Researcher: The surface this binder covers is mostly helical, a spread of aromatic and aliphatic side chains with a few charged ones among them. It belongs to a bacterial TetR/AcrR family transcriptional regulator, and the binder is a 92-residue minibinder.

Target sequence: MLEQGYAAVSTRKVAARAGANPALVYYYFGTMDELFLAVFRRGAEANLERLRRAAASEQPLHAVWEVSSEPLNTALTMEFMALANHREAIRAELSSYTARFRQIQTETLERALTANSVDRDTCPPTLMTMVMGGLAHILAMDGALGLTADHAQVRAHIDAFLQRWENPQAPGDGSPLADGTADPASP

Starting binder: SRKKDLGGEEAAADEAVKARLKELHALQKRIVKILVMQYGIDGTDDYKELEKMRKEIEEEPDEIDAEEYFALVFKQQKFLLAVLEKTLDENR

Predicted structure:
Amino acid sequence: MLEQGYAAVSTRKVAARAGANPALVYYYFGTMDELFLAVFRRGAEANLERLRRAAASEQPLHAVWEVSSEPLNTALTMEFMALANHREAIRAELSSYTARFRQIQTETLERALTANSVDRDTCPPTLMTMVMGGLAHILAMDGALGLTADHAQVRAHIDAFLQRWENPQAPGDGSPLADGTADPASP
Amino acid sequence: SRKKDLGGEEAAADEAVKARLKELHALQKRIVKILVMQYGIDGTDDYKELEKMRKEIEEEPDEIDAEEYFALVFKQQKFLLAVLEKTLDENR
């Protein structure tokens, strides 16, 4: 790999050609990373707080999915991932953020699966978190390309799937349909 | 010495310098894009000025020498720093 050596030589050449102090040129390149980190940390903490509120809501799986699958959230993550190439500080911050985000998603899913007696061996929370995250990325990428014909139907299936794990009985219509509890009383 | 008098080795060095400055400019464009996405700065006078500077940098990159290209990129960098500080302060 010659990229690091070539980049260092290019920076010195930039300073020499511009008649600038090399420290000034290094300052401008270095401050871009600091600027990205400042913007990233502000957005990341705000987004983690939104996710925590979603996880504490009345329908936590649905709310967490809505935050996780927002096209803007996915697009922003993609922009910072593109910057992580050869930028260790950005990569470290993105990795830390991603781990914290996934921890909240996984813990929320674990609580919902336990509360609804879902077999965790056939539906591991970590795997499901990754599957749902991948789907969120695909939906966002398809949307950017105008490939959205099936998206409403796909989102409706996801909503129904999450609702079954979260609210086995539909509370809004008064129907007594109990999913797997054998309780004939309706709420 | 004038830039237009460059020889073969100086022209190759000039292109290497421009390539490095294009990397910095690409980073500038990415943070502007992120500011639009996160804070909605599009439509502001600051954003219009950033777009004017971007067009100025990108319009004829092969026609100008590395010194002129450097000046344009760093002019945008200084303005971007001011916009970023303002934006972060307004969104505390």

Modeller: Every structure and outcome here is a prediction, with no measured affinity behind it. Changes are always to the binder, and each candidate is compared with the running best, initially the starting design.

Researcher: Does L21→F/I34→T increase binding, decrease it or leave it unchanged?

Modeller: Predicted binding decreases, so the start stays. In the binder's first helix, L21 rests against target V14, and I34 against target F36 and F80. The candidate cannot be placed reliably. Small, polar threonine may suit those rings poorly, or phenylalanine may crowd position 21.

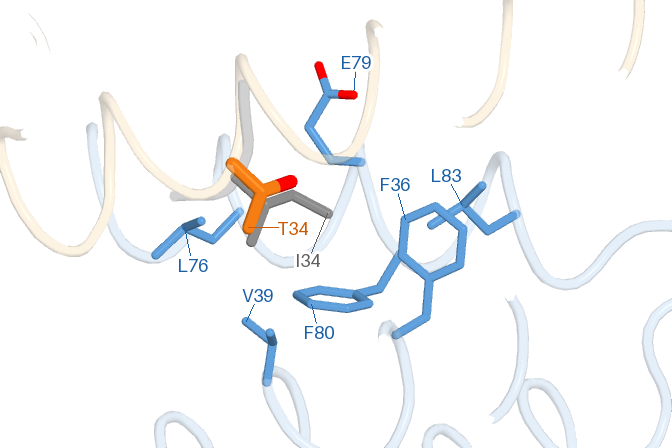
I34→T is overlaid on the earlier pose near target F36 and F80, with the old side chain gray, the new one orange and target residues blue. Each close-up shows one of several predicted models, with close polar atoms joined by dashes; the description keeps to bonds found in a majority of the models.

Researcher: Does M37→W/L88→Y reduce the binder's hold?

Modeller: Yes, the modelled hold is reduced, and neither change is kept. First-helix M37 nestles among target L72, A75, L76 and E79, while third-helix L88 meets target R42 through packing and a backbone hydrogen bond. No dependable pose emerges, though either aromatic replacement could be too bulky.

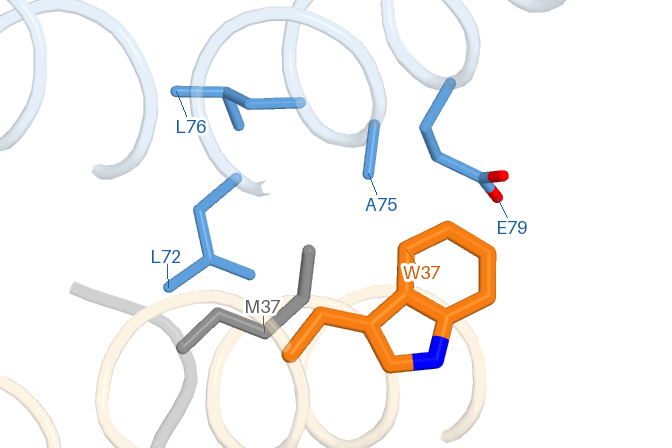
M37→W is shown with target L72, A75, L76 and E79.

Researcher: Suppose M37→I/Q38→E were introduced. What would happen?

Modeller: Binding is expected to weaken, so the start remains. Beside M37, binder Q38 touches target L76 and hydrogen-bonds to the backbone of target V39. The new contacts are uncertain, but glutamate lacks glutamine's hydrogen-bond donor, and branched isoleucine may not reach where methionine does.

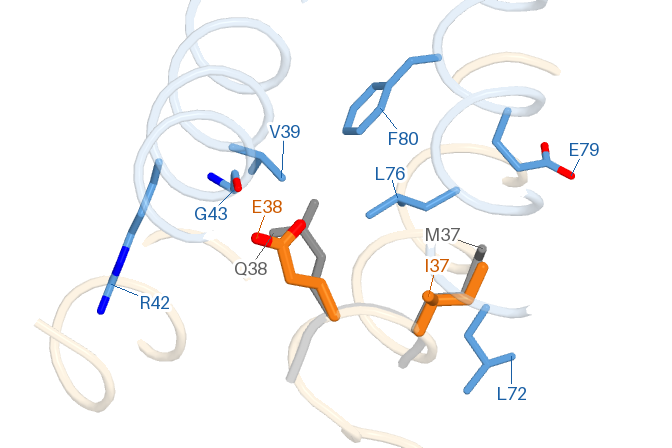
M37→I/Q38→E is shown with target V39, L72, L76 and E79.

Researcher: Is L21→V/R92→A bad news for binding?

Modeller: No, the prediction is good news, and this becomes the running best. V21 only grazes target V14, and binder L84 loses target V39. At the binder's tail, alanine removes a positive charge close to target R42. Relieved repulsion is a plausible reason, although the two changes are not separated.

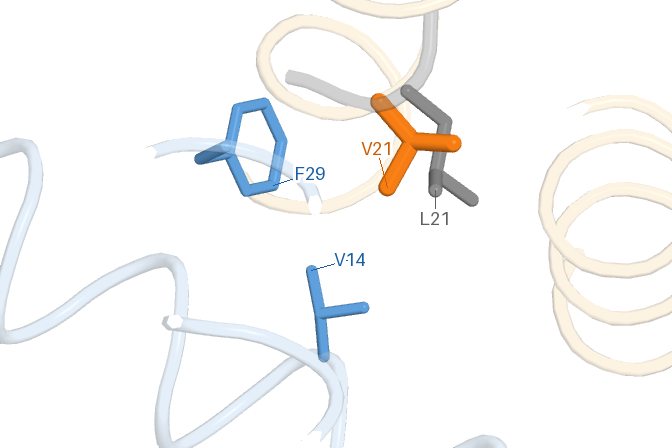
L21→V is shown with target V14 and F29.

Researcher: How would you classify the effect of L81→E/L84→V?

Modeller: Computed binding is greatly increased, and both changes carry forward. In the third helix, L81 lies against target Y27, Y28 and L35, whereas E81 meets T31 and L35. V84 retains target L35. Binder L80 and L88 gain target M32 and A38 respectively, while binder V17 and F70 leave target V14. A polar side chain and a smaller one may together let this helix settle better.

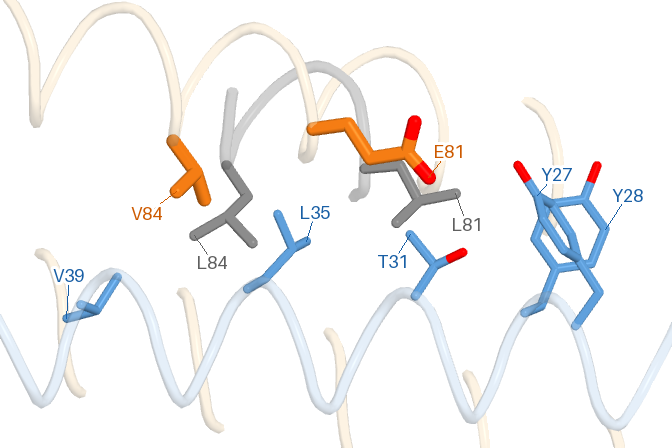
L81→E/L84→V is shown with target Y27, Y28, T31 and L35.

Researcher: Does E23→G/Q28→F loosen the hold?

Modeller: Yes, the predicted hold is much reduced, so both are dropped. In the first helix, E23 leans on target F29 and Q28 skims target M32. The candidate has no trustworthy placement. Glycine may destabilize the helix, and phenylalanine may lack room.

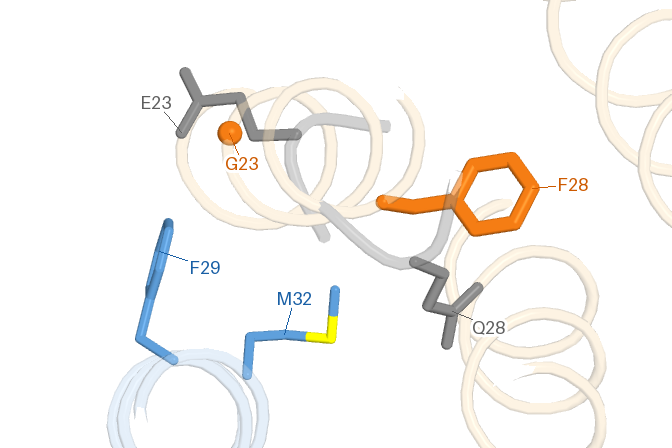
E23→G/Q28→F is shown with target F29 and M32.

Researcher: What would happen with L35→F/Q77→M?

Modeller: Binding is expected to weaken sharply, and the running best stands. Binder L35, in the first helix, brushes target V39, while Q77, in the third, sits against target Y28 and M32. The new arrangement is unresolved, so crowding by the ring or loss of the polar amide are only possibilities.

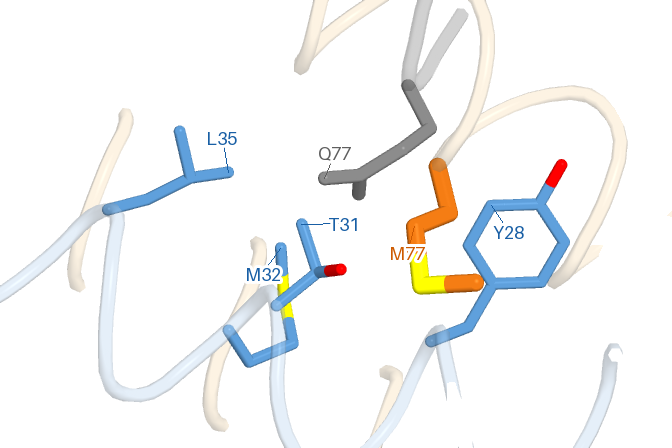
Q77→M is shown with target Y28, T31, M32 and L35.

Researcher: Is E23→Y/A92→D bad news?

Modeller: Yes, very bad news for predicted binding, and neither is retained. Y23 keeps target F29 and adds a hydrogen bond to target R87, while D92 forms a salt bridge with target R42, which alanine hardly reaches. However, binder L27 loses target R87, Q38 its backbone hydrogen bond, and Q77 target M32. Those losses may outweigh the attractive new pairings.

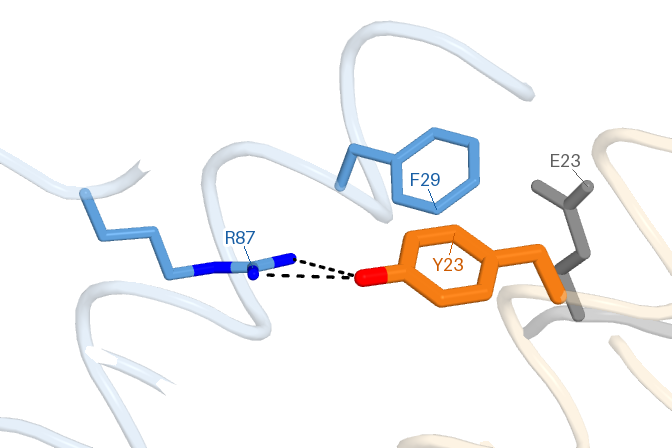
E23→Y is shown with target F29 and R87.

Researcher: Is binding increased, decreased or unchanged by M37→R/F70→L?

Modeller: Decreased in the model, so the pair is set aside. R37 makes a salt bridge with target E79 but gives up methionine's packing against L72, A75 and L76. In the third helix, L70 scarcely reaches target A20, where F70 rests. Lost nonpolar contact at either position could be responsible.

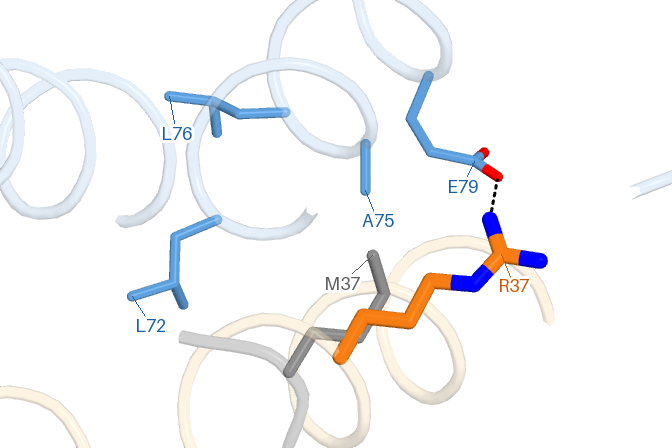
M37→R is shown with target L72, A75, L76 and E79.

Researcher: Does L24→V/R30→K reduce the hold?

Modeller: Yes, the computed hold falls steeply, and neither is kept. In the first helix, V24 retains target F29 but loses Y28. K30 keeps arginine's contacts with target F36 and L83 and adds a salt bridge to E79. The binder shifts, however, pulling its R20, E23 and L27 off target F29, which may be the greater cost.

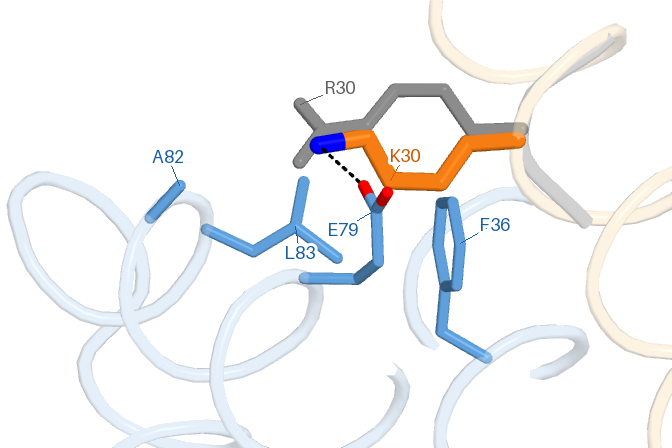
R30→K is shown with target F36, E79 and L83.

Researcher: Suppose the binder carried L80→I/A92→Y. What then?

Modeller: Little change is predicted, and the running best stays. Third-helix position 80 trades packing against target M32 for a faint contact with target L35. Y92, like alanine, only grazes target R42, so its ring appears to add little.

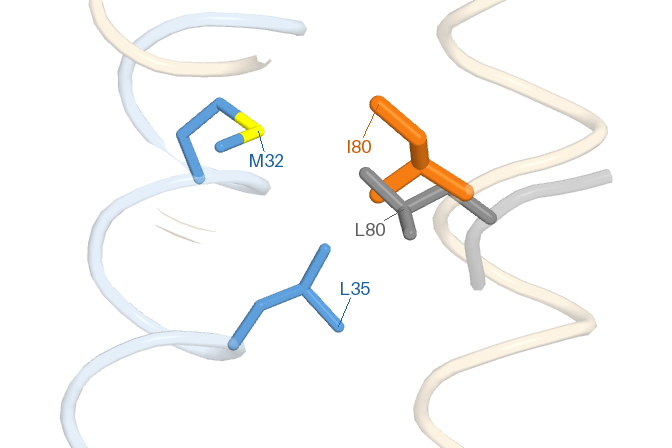
L80→I is shown with target M32 and L35.

Researcher: Would E10→Y/M37→R be bad news?

Modeller: Yes, the prediction is bad news, and both are discarded. First-helix position 10 has no lasting target contact with either side chain. R37 again exchanges methionine's packing for a salt bridge to target E79, and binder Q38 moves its hydrogen bond from the backbone of target V39 to that of L72. Both candidates with R37 fare worse, suggesting that this patch prefers a nonpolar partner.

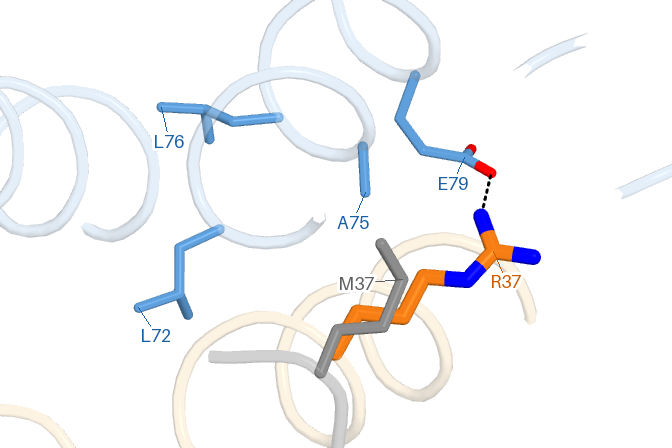
M37→R is shown beside target L72, A75, L76 and E79.

Researcher: How would you classify V17→L/F74→E?

Modeller: Predicted binding is increased, making this the running best. First-helix position 17 goes from resting on target A20 to brushing V25. Third-helix E74 preserves phenylalanine's packing against target Y28 and adds a hydrogen bond, a natural pairing of carboxylate and tyrosine. Binder F70 also gains target L24, V25 and Y28. The bond or the repacking could help, but neither change earns sole credit.

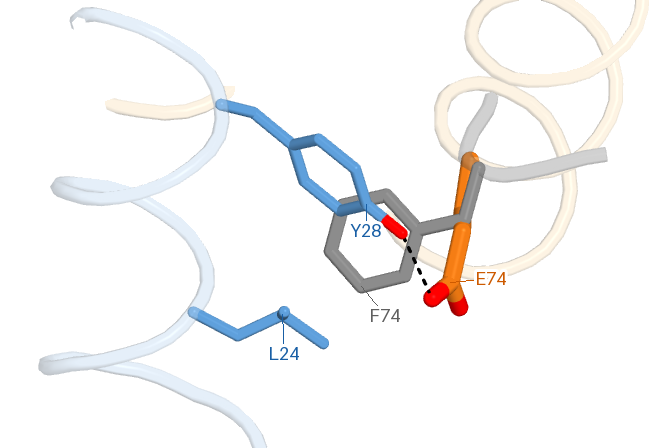
F74→E is shown with target L24 and Y28.

Researcher: Does E10→D/Y39→F weaken the hold?

Modeller: No, the modelled hold is about the same, and the pair is not adopted. Two glancing first-helix contacts become closer: D10 forms a salt bridge with target R17, and F39 lies against target R42. Binder L35 loses target V39, possibly offsetting those gains.

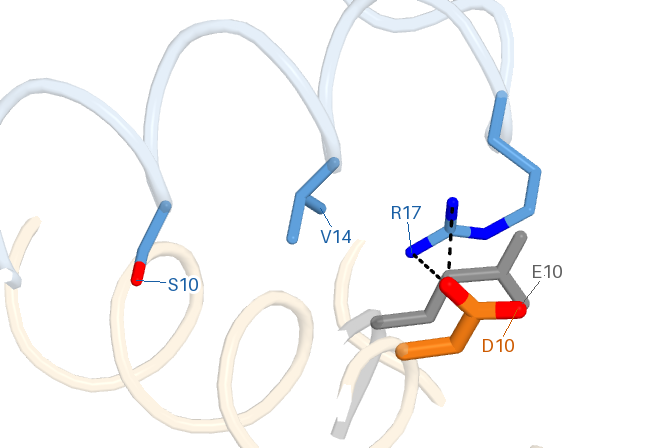
E10→D is shown with target S10, V14 and R17.

Researcher: Suppose R20→I/L24→F were introduced. How would binding respond?

Modeller: It is expected to weaken greatly, so neither carries forward. Both first-helix positions keep target F29, and F24 retains target Y28 while adding M32. The pose moves, and binder Q77 loses target M32. The larger ring may displace the binder, but the contacts alone do not explain so large a drop.

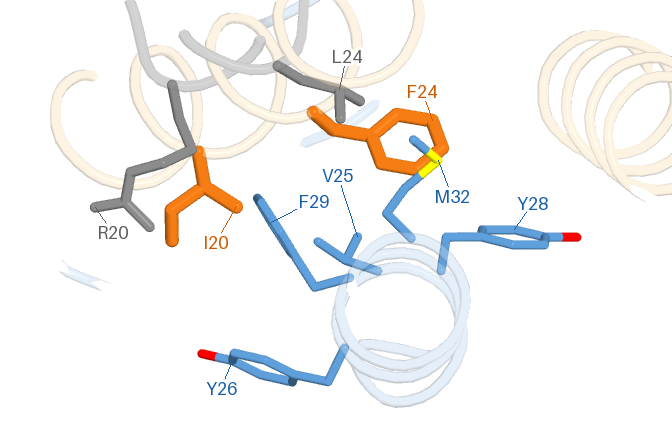
R20→I/L24→F is shown with target Y28, F29 and M32.

Researcher: Is E74→D/D89→E bad news?

Modeller: No, the prediction is neither good nor bad, and the running best remains. D74 keeps both the hydrogen bond and the packing with target Y28, suggesting that either acid serves. Third-helix position 89 makes no consistent target contact before or after.

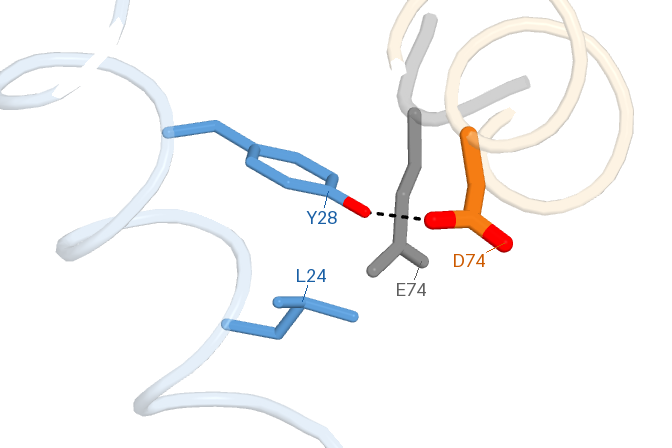
E74→D is shown with target L24 and Y28.

Researcher: Which design comes out best overall?

Modeller: The one carrying V17→L/L21→V/F74→E/L81→E/L84→V/R92→A. Its predicted binding is far better than the start's, and its interface is modelled with confidence.

Its sequence: SRKKDLGGEEAAADEALKARVKELHALQKRIVKILVMQYGIDGTDDYKELEKMRKEIEEEPDEIDAEEYFALVEKQQKFLEAVVEKTLDENA

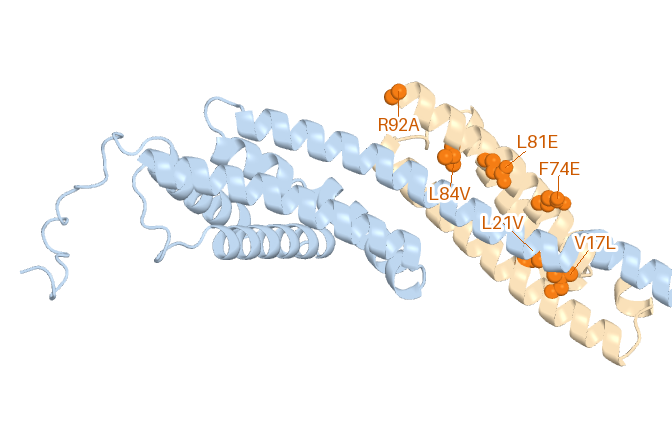
The whole final complex shows the target in pale blue and the binder in pale orange, with side chains that differ from the start as orange spheres.

Researcher: What does this target want from a binder?

Modeller: The changes come in pairs, so preferences at single positions are inferences. On the binder's first helix, the predictions favor aliphatic L24, L27, I31 and I34 over the target's Y28, F29, M32, F36 and F80. They favor flexible, nonpolar M37 against target L72, A75 and L76, with binder Q38 bonding to the target backbone. Binder D14 and K33 supply salt bridges to target R17 and E79.

On the third helix, they favor aromatic F70, an acid at 74 and Q77 around target Y28, then glutamate at 81 with valine at 84 near target T31 and L35. Near target R42, they favor L88 and an uncharged residue at 92.

They argue against arginine, tryptophan or isoleucine at 37, glycine within the first helix, and new aromatic bulk at 21, 24, 28 or 35. They also disfavor gaining a salt bridge at the expense of existing packing.